The target is 3-demethylubiquinone-9 3-methyltransferase from the Terrabacteria group, possibly a single domain of it.

Target sequence: MPERYWNHNVAFHDELVADAATRGGRAIDVGCGEGLLLERLAEVCEEVVGIDLDPVTVERARARLDGTAGTTVLGADILDPASTRGLGVFQTVSCVAVLHHLPLESGLGHLAGLVAPGGRLIVVGLAANKSAWDWIVSGLAVLPIRAAGIWHHETPDIGVPLAEPSESLAEIRRAAARLLPGSRVRRRLYYRYTLVWDR

Starting nanobody, numbered sequentially along the chain: EVQLQASGGGLVQAGGSLRLSCAASRSVSSMFINGWYRQAPGKQRELVASIFRSGIIAYPDSVKGRFAISRDNAENTVYLQMNSLKPEDTAVYYCNTREKLGEDFWGQGTQVTVSS

Every structure and outcome here is a computed prediction, untested by experiment.

## Variant 1: Glu99 and Lys100

Arginine in place of Glu99 and asparagine in place of Lys100, both in the binder's CDR3, are predicted to impair binding severely relative to the starting design. Glu99 only grazes target Glu46, but Lys100 hydrogen-bonds to the target backbone at Ala42 and Ala69 and rests against Glu46 and Ala69. Asparagine may be too short to do the same. The variant cannot be placed reliably, however, and either replacement could be responsible.

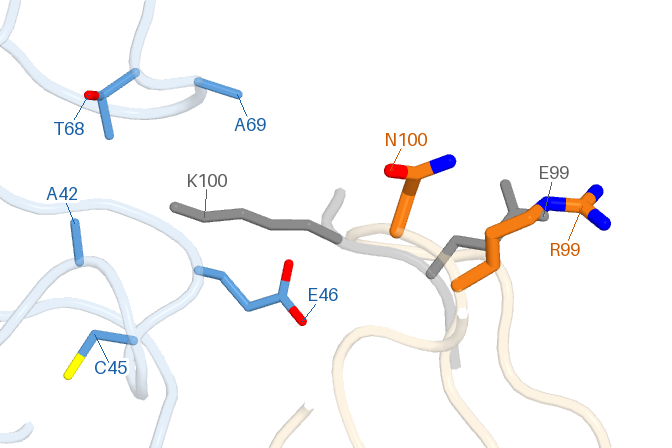
Asn100 and Arg99 are overlaid on the lead's pose near target Ala42, Glu46 and Ala69, with old side chains gray, new ones orange and target residues blue. Each close-up shows one of several predicted models, with close polar atoms joined by dashes; the text goes by what most predictions agree on, which may be fewer bonds.

## Variant 2: Phe32 and Lys100

Histidine in place of Phe32 in CDR1, with glutamine in place of Lys100, is predicted to impair binding greatly. In the current lead, Phe32 lies along the target from Glu43 to Glu46. Histidine is more polar, and glutamine lacks lysine's charge, so both loops may lose their hold. No dependable pose emerges to show new contacts.

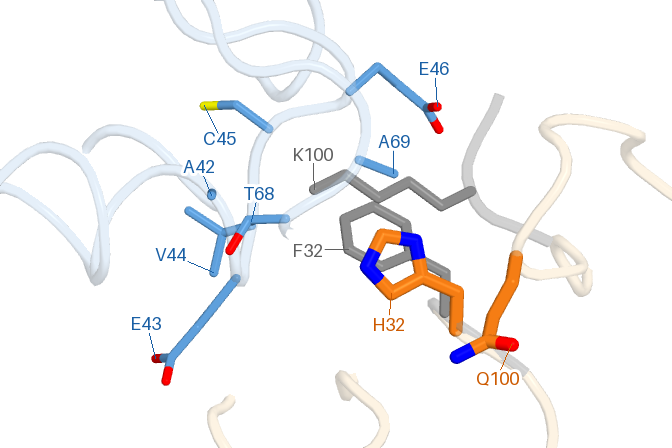
His32 and Gln100 are superimposed on the lead's pose, with target Ala42 to Glu46, Thr68 and Ala69.

## Variant 3: Ser50 and Lys100

This variant puts phenylalanine in place of Ser50 in CDR2 and isoleucine in place of Lys100, and is predicted to impair binding sharply. Its contacts are uncertain, but an isoleucine side chain cannot donate lysine's hydrogen bonds. Ser50 only brushes target Ala21, and a bulky ring there might also crowd the interface.

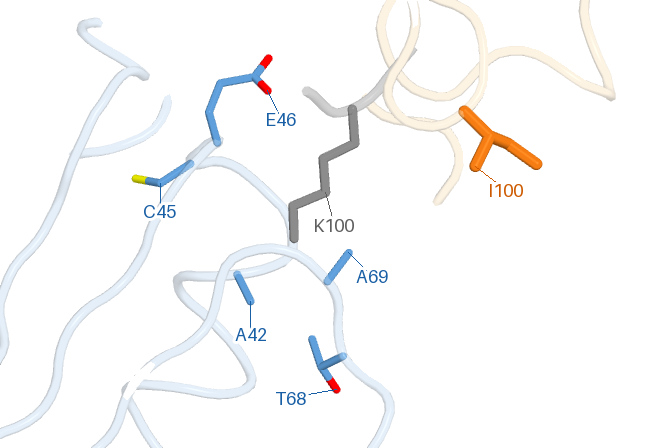
Isoleucine in place of Lys100 is laid onto the lead's pose near target Ala42, Glu46 and Ala69.

## Variant 4: Phe32 and Ile56

Leucine in place of both Phe32 and the CDR2 residue Ile56 is predicted to impair binding substantially. Both original side chains sit against target Glu43 and Val44. Leucine preserves their hydrophobicity, yet the variant finds no convincing pose, which suggests that this patch is sensitive to shape.

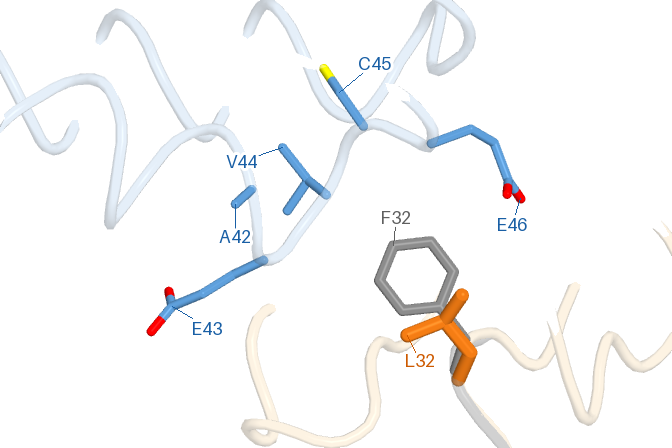
Leucine in place of Phe32 is overlaid on the lead's pose beside target Ala42 to Glu46.

## Variant 5: Ile56

On its own, valine in place of Ile56 is predicted to impair binding severely. Valine keeps isoleucine's branching but is one carbon smaller, and that is enough to leave the binder without a reliable placement. Isoleucine's particular reach and shape probably suit target Glu43 and Val44, a reading that also fits the leucine in variant 4.

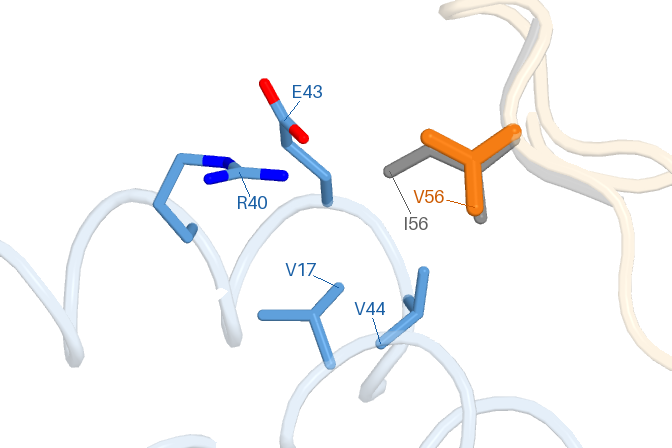
Valine in place of Ile56 is superimposed on the lead's pose with target Val17, Arg40, Glu43 and Val44.

## Variant 6: Phe52 and Tyr59

Two CDR2 replacements, isoleucine in place of Phe52 and asparagine in place of Tyr59, are predicted to impair binding greatly. Phe52 presses against target Ala21 and Val44, whereas Tyr59 hardly reaches target Thr22. Losing the ring at 52 is a plausible cause, though the new contacts are unknown and the two effects cannot be separated.

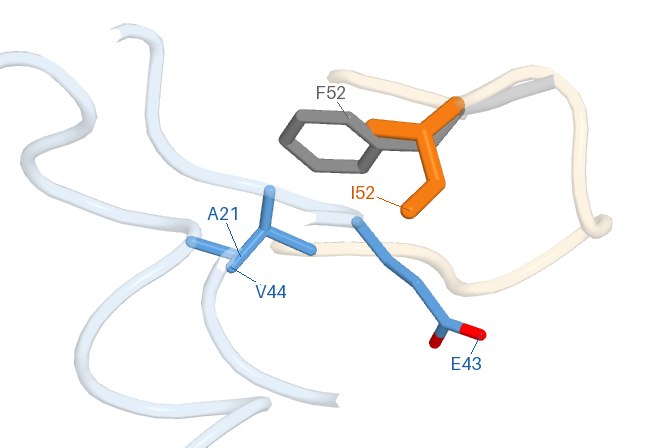
Isoleucine in place of Phe52 is laid onto the lead's pose near target Ala21, Glu43 and Val44.

## Variant 7: Phe32 and Phe52

Combining isoleucine in place of Phe32 with tyrosine in place of Phe52 is predicted to impair binding sharply. No trustworthy pose results. Tyrosine retains the ring that meets target Ala21 and Val44, while isoleucine removes the flat face covering target Glu43 to Glu46, making position 32 the stronger suspect.

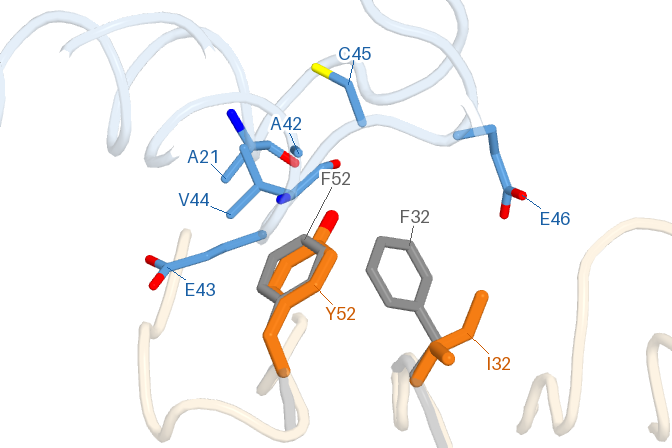
Ile32 and Tyr52 are overlaid on the lead's pose with target Ala21 and Ala42 to Glu46.

## Variant 8: Phe52 and Arg53

Combining tyrosine in place of Phe52 with lysine in place of Arg53 is predicted to improve binding. Tyr52 keeps the packing against target Ala21 and Val44 and adds hydrogen bonds to the backbone of both. Binder Ser54 also gains contact with target Glu43, while position 53 has no consistent target contact before or after.

The new hydroxyl is the likely source of the gain, although a contribution from Lys53 cannot be excluded. The result also points further toward Ile32 as the problem in variant 7. Both replacements enter the current lead.

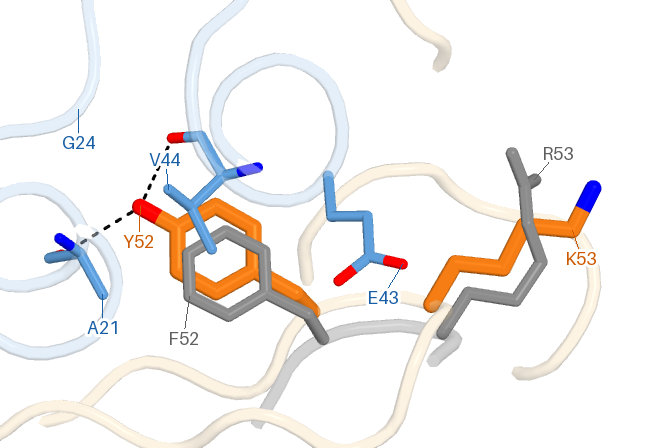
Tyrosine in place of Phe52 and lysine in place of Arg53 appear with target Ala21, Gly24, Glu43 and Val44.

## Variant 9: Tyr52 and Leu101

Lysine in place of Tyr52, together with isoleucine in place of Leu101 in CDR3, is predicted to impair binding severely. In the current lead, Leu101 touches target Glu46 and Glu47, and its backbone hydrogen-bonds to Glu46. Isoleucine branches closer to the backbone and might disturb that bond, while flexible lysine gives up tyrosine's ring. The variant's own pose is unresolved.

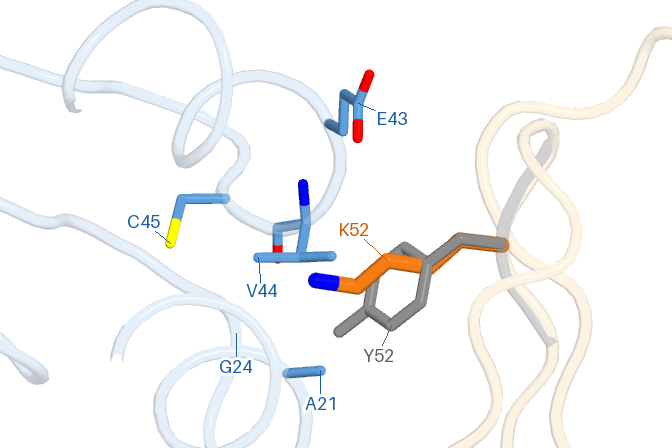
Lysine in place of Tyr52 is superimposed on the lead's pose near target Ala21, Gly24 and Val44.

## Variant 10: Tyr52 and Lys100

With methionine in place of Tyr52 and histidine in place of Lys100, this variant is predicted to impair binding greatly. Both original side chains hydrogen-bond to the target's backbone. Methionine has no hydroxyl and histidine lacks lysine's reach, which may explain why no clear binding mode appears.

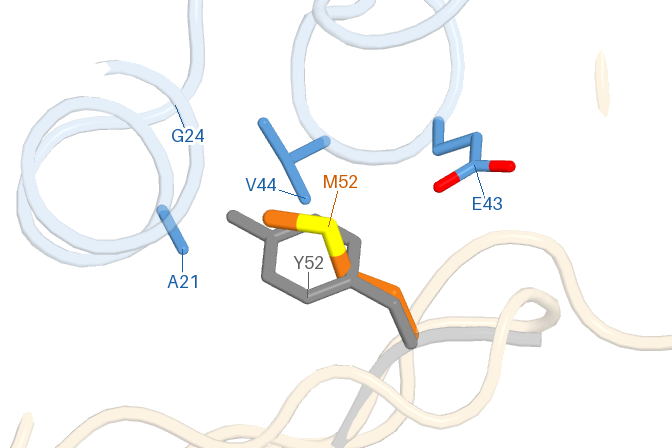
Methionine in place of Tyr52 is laid onto the lead's pose with target Ala21, Gly24, Glu43 and Val44.

## Variant 11: Ala58 and Leu101

Valine in place of Ala58 in CDR2 and tyrosine in place of Leu101 are predicted to impair binding substantially. Ala58 fits against the target helix at Ala21 and Thr22, and Leu101 lies beside target Glu46 and Glu47. Both replacements add bulk where the surfaces already meet, so crowding is plausible, though there is no reliable pose to confirm it.

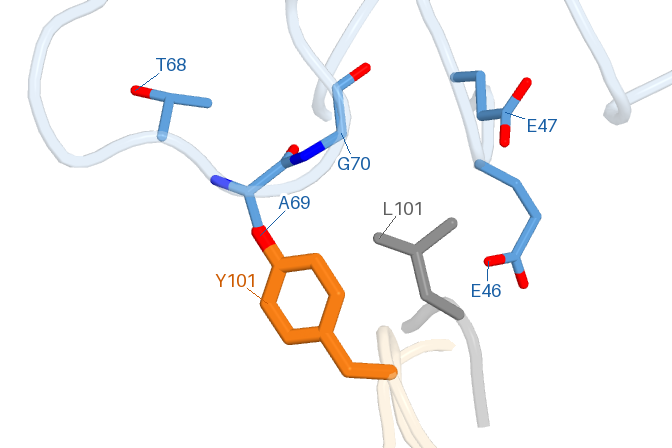
Tyrosine in place of Leu101 is overlaid on the lead's pose near target Glu46, Glu47 and Thr68 to Gly70.

## Variant 12: Phe32 and Ser50

Pairing leucine in place of Phe32 with threonine in place of Ser50 is predicted to impair binding sharply. As in variant 4, the ring spanning target Glu43 to Glu46 is gone and the placement becomes uncertain. The shared leucine is the natural suspect, but threonine's extra methyl near target Ala21 could also matter.

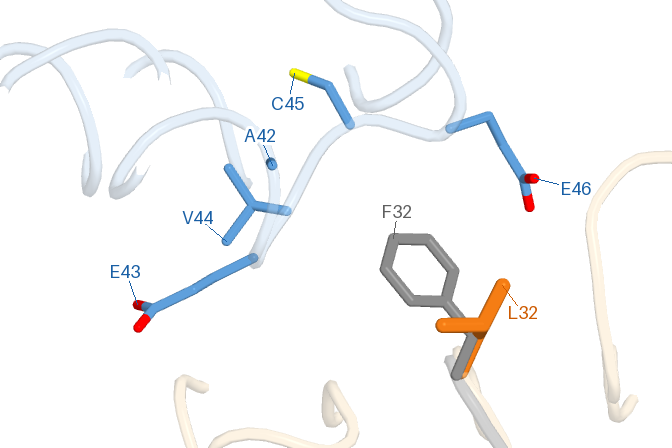
Leucine in place of Phe32 is superimposed on the lead's pose along target Ala42 to Glu46.

## Variant 13: Glu103

Proline in place of Glu103 in CDR3 is predicted to improve binding. Neither residue makes lasting contact with the target, and binder Leu101 loses its packing against target Glu47, so the contacts do not explain the gain. Proline may stiffen the loop, or removing a negative charge may help near an acidic surface. Pro103 joins the current lead.

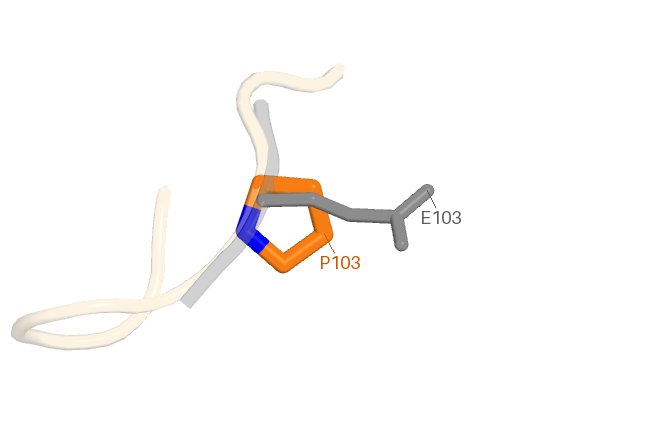
Proline in place of Glu103 is shown, with no target residue close enough to draw.

## Variant 14: Ser29 and Arg98

Alanine in place of Ser29 in CDR1 and lysine in place of Arg98 in CDR3 are predicted to improve binding. Lys98 preserves arginine's salt bridge to target Glu46 and also packs against that residue, perhaps because its slimmer tip fits more closely. Neither residue at 29 engages the target consistently, but an indirect effect remains possible. The current lead takes on both replacements.

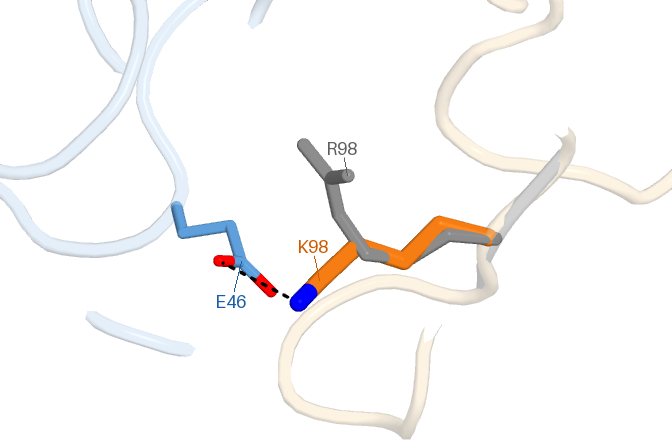
Lysine in place of Arg98 is shown with target Glu46.

## Variant 15: Phe32 and Gly102

Serine in place of Phe32, with glutamine in place of Gly102 in CDR3, is predicted to impair binding severely. Small, polar serine is unlikely to cover target Glu43 to Glu46 as the ring does. Gly102 only skims target Glu46, but a side chain there could reshape the loop. With no credible pose, both explanations stay open.

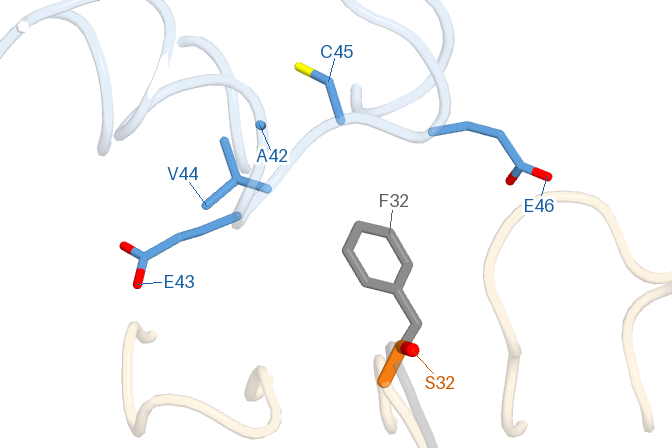
Serine in place of Phe32 is shown with target Ala42 to Glu46.

## The resulting design

The best design is variant 14, which carries Ala29, Tyr52, Lys53, Lys98 and Pro103. Together these replacements are predicted to improve binding greatly over the start, with moderate confidence in the modelled interface.

Final sequence: EVQLQASGGGLVQAGGSLRLSCAASRSVASMFINGWYRQAPGKQRELVASIYKSGIIAYPDSVKGRFAISRDNAENTVYLQMNSLKPEDTAVYYCNTKEKLGPDFWGQGTQVTVSS

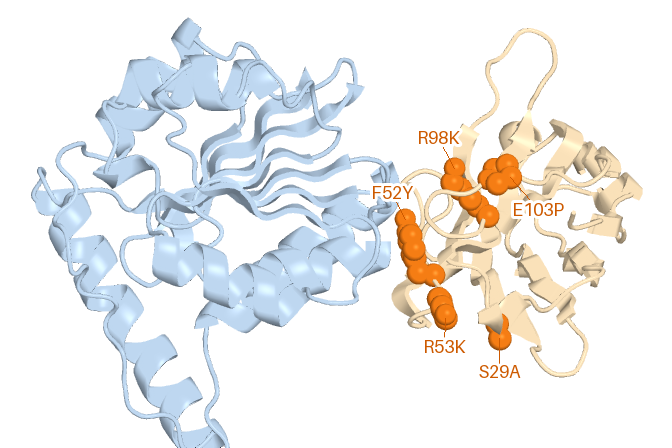
The whole final complex shows the target in pale blue, the binder in pale orange and the side chains that differ from the start as orange spheres.

The predictions favor a binder that fits closely around the target's Ala21, Thr22 and Ala42 to Glu47, and that hydrogen-bonds to exposed backbone. In CDR1 and CDR2, that means phenylalanine at 32 for broad packing, tyrosine at 52 for both ring and hydroxyl, and isoleucine at 56, supported by the small Ser54 and Ala58.

In CDR3, they favor lysine at 98 to pair with target Glu46, and lysine at 100 to reach the target backbone at Ala42 and Ala69. Binder Leu101 adds a backbone hydrogen bond to target Glu46 and, in the final model, again touches Glu47. Proline is preferred to glutamate at 103 despite making no steady contact.

The predictions argue against shortening Ile56, removing the rings at 32 or 52, replacing Lys100, or enlarging Ala58 and Leu101. Only the first warning rests on an isolated replacement, and the others are inferred from pairs.